The target is an HNH nuclease domain-containing protein from Sporomusa, possibly a single domain of it.

Target sequence: MIPKTPRIKNPKLIKQIRSIGYCEYCSSRFALQVHHIKTRGAGGNDTEDNLICLCYLCHGWAHDGLIRKEELREIVNKRGRDYNVD

Starting nanobody, numbered sequentially like the target: QVQLVESGGGLVQAGGSLRLSCAASGRTDSIITTGWFRQAPGKEREFVAAINGNGILTYYADSVKGRFTISRDNAKNTVYLQMNSLKPEDTAVYYCAAYNRPPRGGNEEEVDYWGQGTQVTVSS

Predicted complex (target, then binder):
Amino acid sequence: MIPKTPRIKNPKLIKQIRSIGYCEYCSSRFALQVHHIKTRGAGGNDTEDNLICLCYLCHGWAHDGLIRKEELREIVNKRGRDYNVD
Amino acid sequence: QVQLVESGGGLVQAGGSLRLSCAASGRTDSIITTGWFRQAPGKEREFVAAINGNGILTYYADSVKGRFTISRDNAKNTVYLQMNSLKPEDTAVYYCAAYNRPPRGGNEEEVDYWGQGTQVTVSS
């Protein structure tokens, strides 16, 4: 059995991400929850680059792989930047 | 039900610019991705560009990269296609398209809603 590296926990940050108030994929304001891009079970940390606010449908699609992890990471990498006009 | 209404088409000289708009109404909270397709006379409809709901993820056909820019204004439920450096080959009917699920590419078979189309004509 391989020992696991302890994951970083940050309940305050999770609350901050939830307070965004809209799905960071589709902009829905309904049924929001915070999603770990790298899951808790896989050792995913409570960090800004790993937490994303998603509606119920997009959350399910992220788990199913219809929304790819690289797409979610692009969204969170651009969070707080105002240069998404190209 | 979702309704998509395009506007901004017209006649323009080569090298010119046009800005297309796609206004969405109805149950717009079901839309995950919005994009544009185009169909020239005698050709199959082809993917042009797409943008996700929050506006961060954008996708372009190779033939329009660097010339066209897709953007959105969620306060107005409107997606824009800024078309610069227009060529006669860009002449087509441009269709707004919306997806209720994440698309796996520019596949028109996954489109859930279509607009009526707006004509863009680029003269030489």

Every structure and effect on binding described here is a computed prediction, with no laboratory measurement behind it.

## Candidate 1

We begin in the binder's CDR3, changing Glu108 to Ala and Asp112 to Asn. Neither has a steady target contact. The candidate scores about level with the starting design, which remains the current lead. The new residues make no lasting contacts either, so those negative charges seem to matter little.

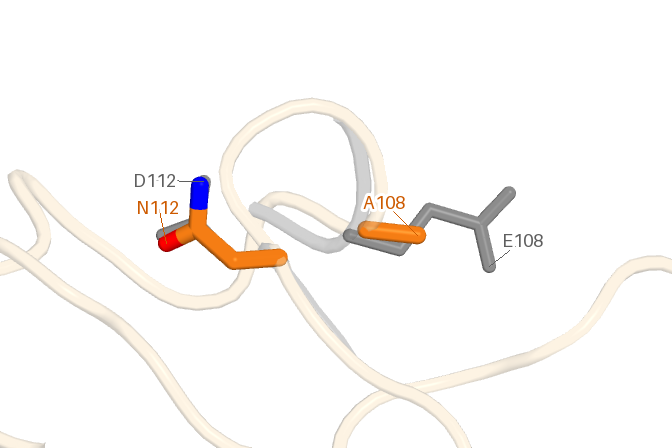
Glu108 to Ala and Asp112 to Asn, with old side chains gray and new ones orange; target residues, blue in these close-ups, are too distant to appear. These views use one predicted model apiece and draw its polar contacts as dashes; the text goes by what most predictions agree on, which may be fewer bonds.

## Candidate 2

In CDR2, we change Asn54 to His and Ile56 to Leu. Asn54 hydrogen-bonds to the backbone of the target's Glu24 and Tyr25, while Ile56 rests against its Ile75 and Lys78. This scores below the current lead. No reliable binding pose emerges; a bulkier ring or different branching may fit poorly here.

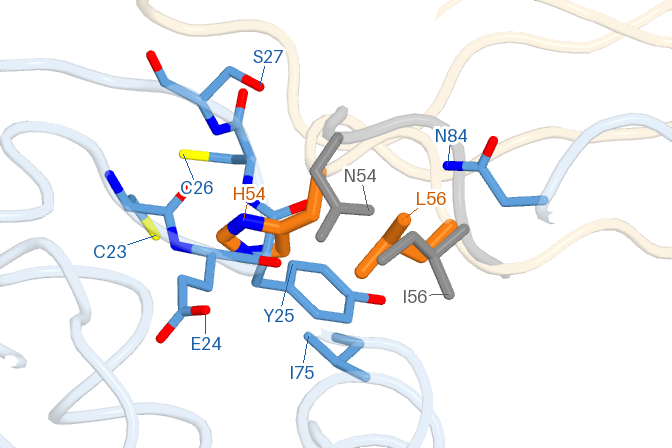
Asn54 to His and Ile56 to Leu, overlaid on the earlier pose near target Glu24, Tyr25 and Ile75.

## Candidate 3

Now we take Gly53 to Phe and Ile56 to Val. Gly53's backbone hydrogen-bonds to the target's Tyr25 and Ser27, and Ile56 lies along a target helix. The pair scores below the current lead. Val56 keeps the helix contacts, but Phe53 merely leans on target Ser27. Glycine's bonds disappear, as do bonds from binder residues 52 and 54 to target Tyr25. The ring probably pushes the backbones apart.

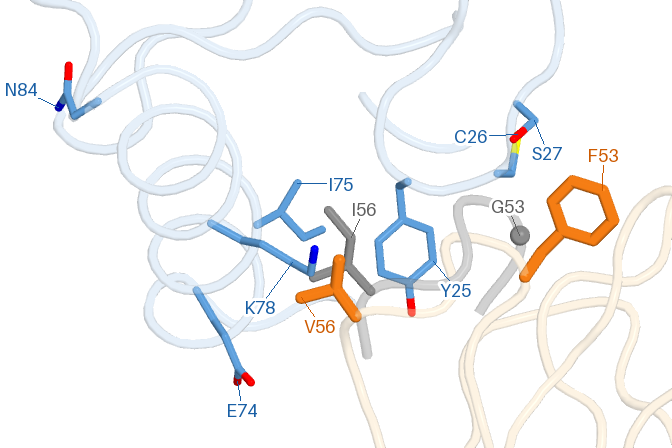
Gly53 to Phe and Ile56 to Val, with target Tyr25, Ser27, Ile75 and Lys78.

## Candidate 4

Next come Asn52 to Ile and Pro102 to Phe. Asn52 hydrogen-bonds to the backbone of target Tyr25; Pro102, in CDR3, nestles against target Trp61, Leu66 and Ile67. The candidate scores far below the current lead, and its placement is uncertain. Isoleucine's side chain cannot hydrogen-bond, and phenylalanine lacks proline's compact rigidity, so either could be responsible.

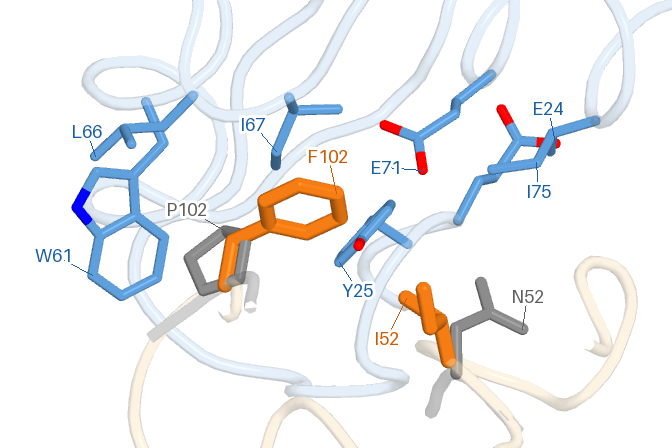
Asn52 to Ile and Pro102 to Phe, overlaid on the earlier pose near target Tyr25, Trp61, Leu66 and Ile67.

## Candidate 5

Here we change Thr33 to Trp and Leu57 to Tyr. Thr33, in CDR1, only grazes target Tyr25, whereas Leu57 sits among the target's Tyr25, Glu71, Glu74 and Ile75. Together they score far below the current lead. The prediction settles on no dependable pose, perhaps because there is too little room for added aromatic rings.

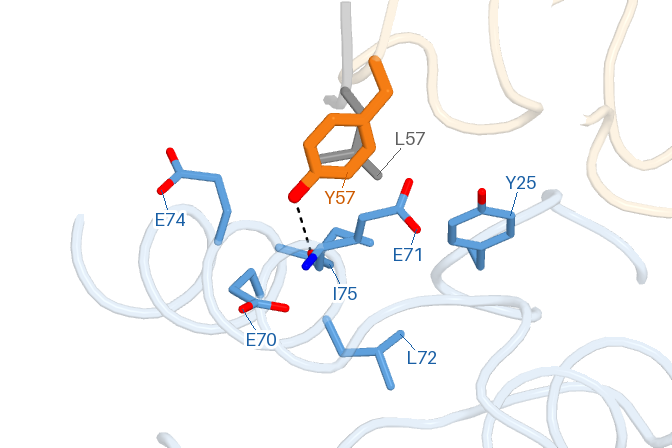
Leu57 to Tyr, beside target Tyr25, Glu71, Glu74 and Ile75.

## Candidate 6

Consider Thr34 to Glu in CDR1 and Tyr99 to Ala in CDR3. Neither original residue holds a contact with the target. This one scores below the current lead and cannot be placed with confidence. The contacts offer no explanation, though an effect on the binder's own loops is possible.

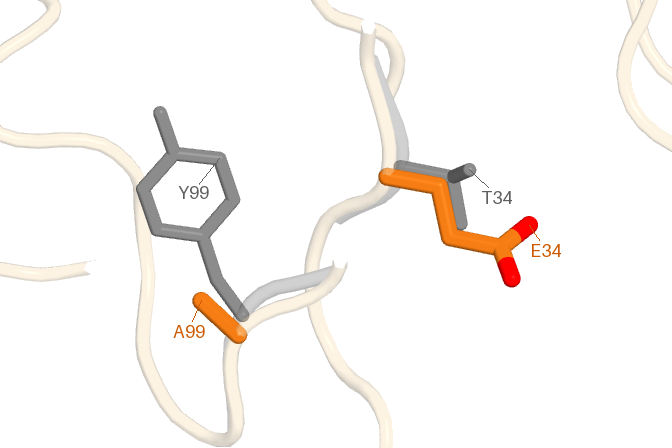
Thr34 to Glu and Tyr99 to Ala, with no target residue close enough to draw.

## Candidate 7

The replacements are Asp29 to Ser and Asn54 to Ser. Asp29, in CDR1, brushes target Phe30, and Asn54 bonds to the backbone of target Glu24 and Tyr25. The candidate scores above the current lead and takes its place, carrying both serines forward.

Ser29 has no steady contact. Ser54 keeps the hydrogen bonds to both target residues, and the backbone of binder Ile56 gains one to target Lys78. A small polar side chain may let CDR2 settle more comfortably, although we cannot separate the two replacements.

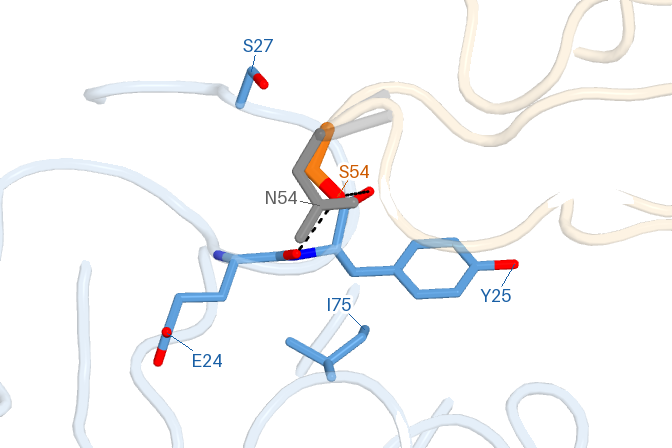
Asn54 to Ser, beside target Glu24, Tyr25 and Ser27.

## Candidate 8

Within CDR2, we take Ser54 to Arg and Leu57 to Trp. Ser54 bonds to the target's Glu24 and Tyr25, and Leu57 lies between that tyrosine and a helix. The result scores far below the current lead. No trustworthy pose is found, plausibly because both replacements add bulk to a close fit.

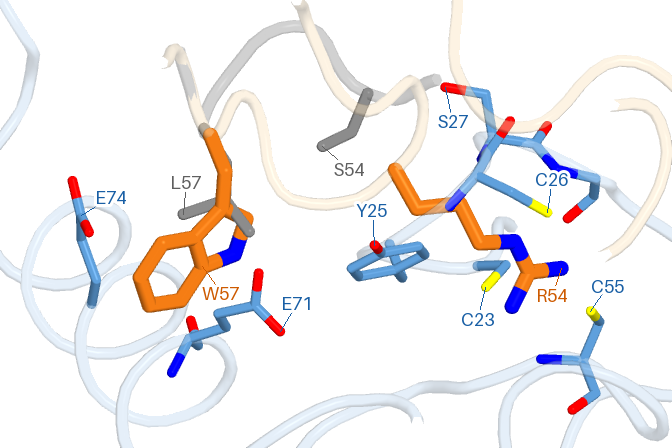
Ser54 to Arg and Leu57 to Trp, overlaid on the earlier pose near target Tyr25, Ser27, Glu71 and Glu74.

## Candidate 9

In CDR1, we change Ile32 to Leu and Thr33 to Pro. Ile32 presses against target Tyr25, Cys26 and Trp61, while Thr33 skims that tyrosine. This combination scores far below the current lead, leaving the binding arrangement unresolved. Leucine branches differently and proline restricts the backbone, so either might disturb the loop's fit.

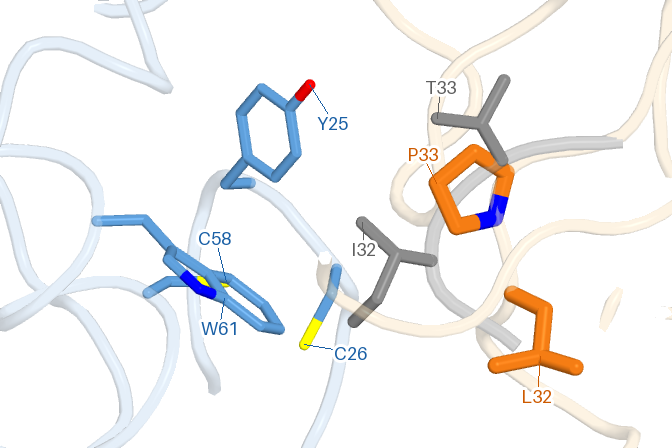
Ile32 to Leu and Thr33 to Pro, overlaid on the earlier pose near target Tyr25, Cys26 and Trp61.

## Candidate 10

Now we have Asn52 to Trp and Asn100 to Tyr. Asn52 bonds to target Tyr25's backbone, and Asn100, in CDR3, lightly touches target Trp61. The candidate scores far below the current lead.

Tyr100 remains peripheral, while Trp52 both contacts and hydrogen-bonds to target Tyr25. However, binder Gly53 loses its hydrogen bonds, and binder Tyr59 loses its bond to target Glu71. The large ring seems to make its own contacts at its neighbors' expense.

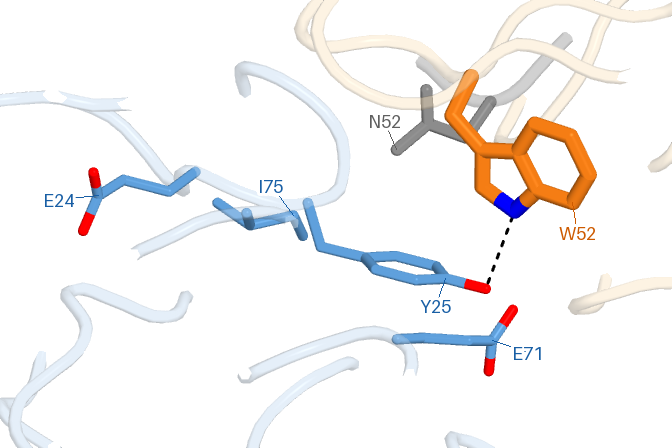
Asn52 to Trp, with target Glu24, Tyr25, Glu71 and Ile75.

## Candidate 11

We turn to Ser29 to Phe and Asn100 to Leu. Ser29 has no regular partner, and Asn100 just reaches target Trp61. These score far below the current lead. Neither new residue adds contact, but the binder shifts, and its Gly53 and framework Asn74 lose their hydrogen bonds to target Ser27. Phenylalanine might be reshaping CDR1, though the contacts do not establish that.

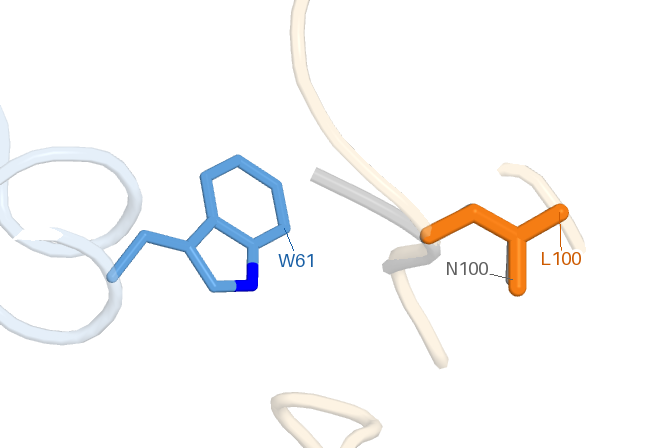
Asn100 to Leu near target Trp61, with the old binder overlaid on the new pose.

## Candidate 12

Take Gly53 to Trp and Ile56 to Tyr. Gly53 bonds to target Tyr25 and Ser27, while Ile56 contacts target Ile75 and Lys78. The pair scores far below the current lead. There is no convincing pose, and crowding by the large rings is a likely cause.

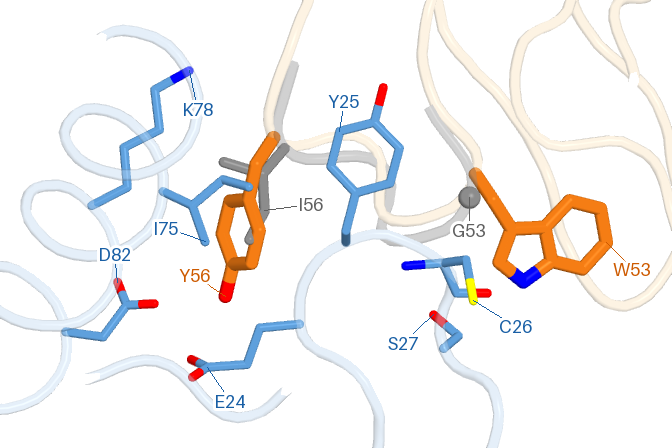
Gly53 to Trp and Ile56 to Tyr, with target Tyr25, Ser27, Ile75 and Lys78.

## Candidate 13

In CDR3, we combine Asn100 to Leu with Pro103 to Trp. Asn100 grazes target Trp61, and Pro103 has no steady contact. Scoring above the current lead, this candidate succeeds it, and both replacements stay.

Leu100 still only grazes target Trp61, Trp103 brushes target Tyr25 and Glu71, and binder Arg101 loses its contact with Trp61. That hardly explains the gain, which may come from loop shape. Leu100 also appeared in candidate 11, so its effect evidently cannot be judged alone.

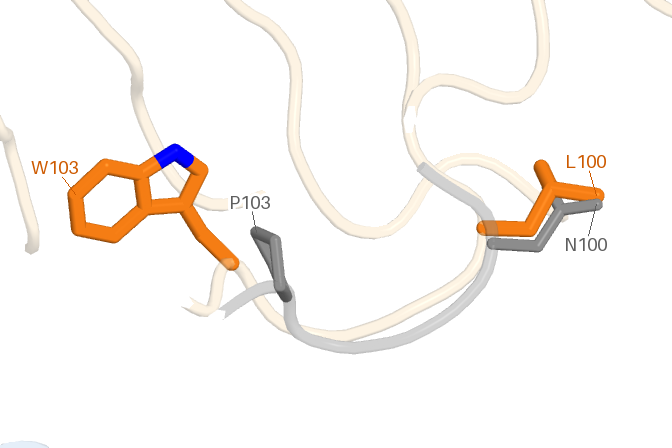
Asn100 to Leu and Pro103 to Trp, with no target residue near enough to show.

## Candidate 14

Next are Gly53 to Leu and Leu100 to Ile. Gly53 bonds to target Tyr25 and Ser27, and Leu100 skims target Trp61. The candidate scores below the current lead. Ile100 remains marginal, while Leu53 trades glycine's bonds for contact with target Cys26. Binder Ser54 also loses its bond to target Glu24. New contacts with the target's Asn84 and Asp86 apparently do not make up for this.

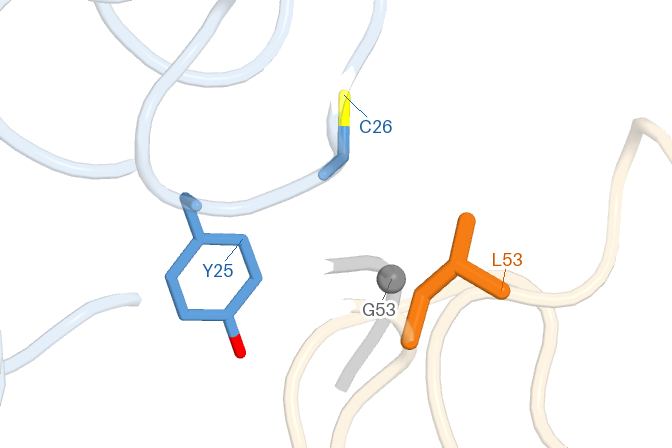
Gly53 to Leu, beside target Tyr25 and Cys26.

## Candidate 15

Here we pair Ile32 to Leu with Ser54 to Arg. Ile32 contacts target Tyr25, Cys26 and Trp61; Ser54 bonds to target Glu24 and Tyr25. This scores far below the current lead.

Arg54 keeps those bonds and reaches target Tyr22, but Leu32 has no steady contact, and binder Gly53 loses its bond to target Tyr25. Isoleucine's shape probably matters, although each replacement has now appeared in two losing pairs and neither is isolated.

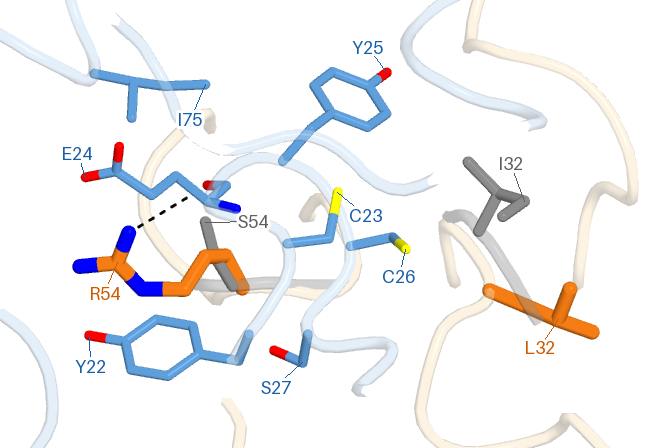
Ile32 to Leu and Ser54 to Arg, with target Tyr22, Glu24, Tyr25 and Cys26.

## Candidate 16

We change Asn52 to Arg and Gly53 to Asp. Both original residues hydrogen-bond to target Tyr25's backbone, and Gly53 also bonds to target Ser27. The candidate scores far below the current lead, with no credible placement. Larger, charged groups are probably hard to accommodate where the backbones approach so closely.

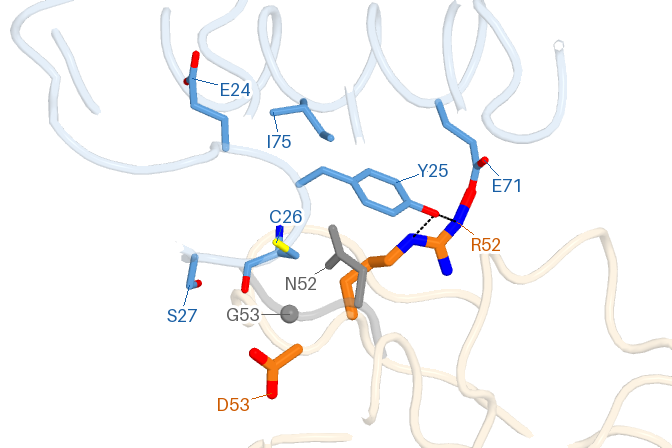
Asn52 to Arg and Gly53 to Asp, near target Glu24, Tyr25, Cys26 and Ser27.

## Candidate 17

Now consider Thr34 to Asn and Tyr99 to Ala, at two positions without steady target contacts. The pair scores above the current lead and is carried forward.

Neither new residue engages the target. Instead, binder Arg104 stops resting against target Leu66, lies against Arg68 and forms a salt bridge with Glu71, suggesting an indirect adjustment of CDR3. Candidate 6 also had Ala99, so neutral asparagine may suit position 34 better than glutamate, but the surrounding design has changed too.

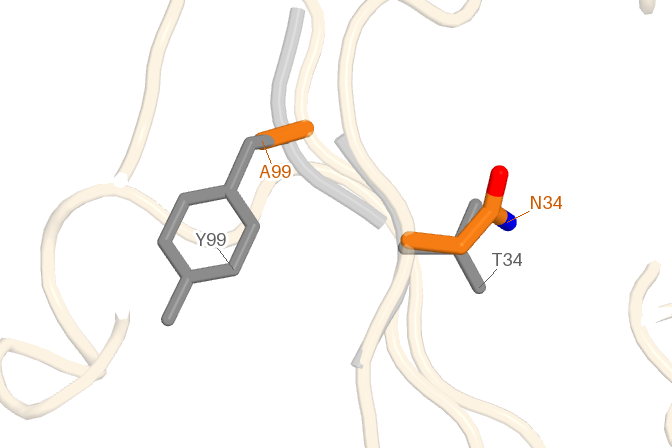
Thr34 to Asn and Tyr99 to Ala, with no target residue within drawing range.

## Candidate 18

The replacements are Gly53 to Asn and Trp103 to Phe. Gly53 bonds to target Tyr25 and Ser27, and Trp103 brushes that tyrosine. This candidate scores far below the current lead. Phe103 makes no lasting contact. Asn53 bonds to target Ser27 and touches Cys26, but the backbone bond to Tyr25 is gone, as is binder Ser54's bond to target Glu24. Even a modest polar side chain seems too much at position 53.

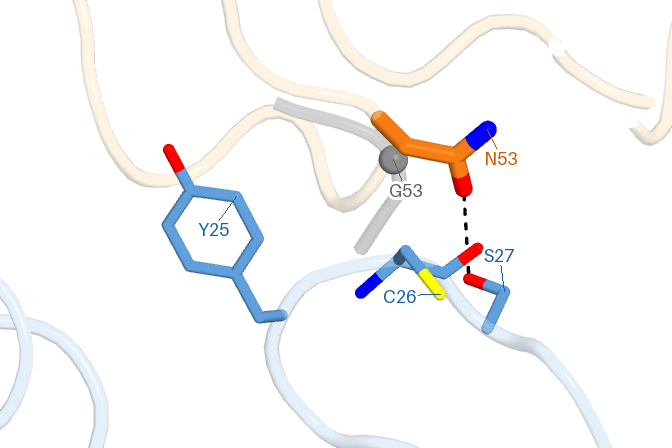
Gly53 to Asn, beside target Tyr25, Cys26 and Ser27.

## What the target asks of a binder

The best design is candidate 17, which scores far above the start and has a confidently predicted interface. It carries Asp29 to Ser, Thr34 to Asn, Asn54 to Ser, Tyr99 to Ala, Asn100 to Leu and Pro103 to Trp.

Final sequence: QVQLVESGGGLVQAGGSLRLSCAASGRTSSIITNGWFRQAPGKEREFVAAINGSGILTYYADSVKGRFTISRDNAKNTVYLQMNSLKPEDTAVYYCAAALRPWRGGNEEEVDYWGQGTQVTVSS

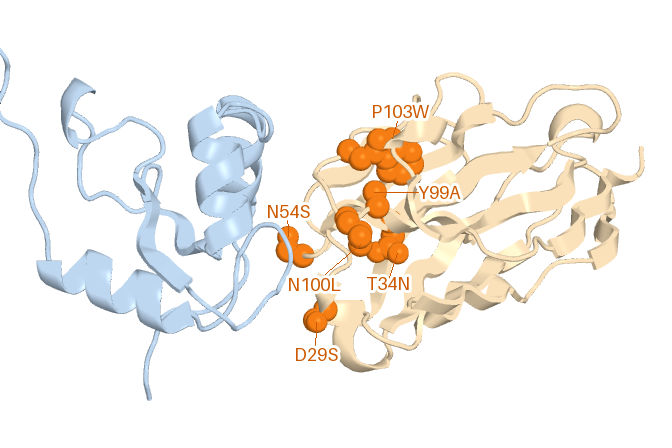
The final complex, with the target pale blue, the binder pale orange and side chains that differ from the start shown as orange spheres.

The predictions favor a close fit to the target's loop from Glu24 to Ser27, centered on Tyr25. The binder's Asn52, Gly53 and Ser54 hydrogen-bond to this loop, largely through its backbone, and framework Asn74 adds a bond to Ser27. The preference appears to be for glycine at 53, with small polar residues on either side.

Around that core, the predictions favor compact hydrophobic side chains. Binder Ile32 and Pro102 meet the target's Tyr25 and Trp61, while binder Ile56 and Leu57 cover the helix around target Ile75. The target's Glu71 takes a hydrogen bond from binder Tyr59 and a salt bridge from binder Arg104, even though that arginine lies near the like-charged target Arg68.

The predicted gains come with a smaller side chain at 54 and with changes at the margins or away from the interface, always in pairs. What the predictions suggest avoiding is any side chain at binder position 53, added bulk at 52, 54 or 57, and even the seemingly mild exchange of isoleucine for leucine at 32.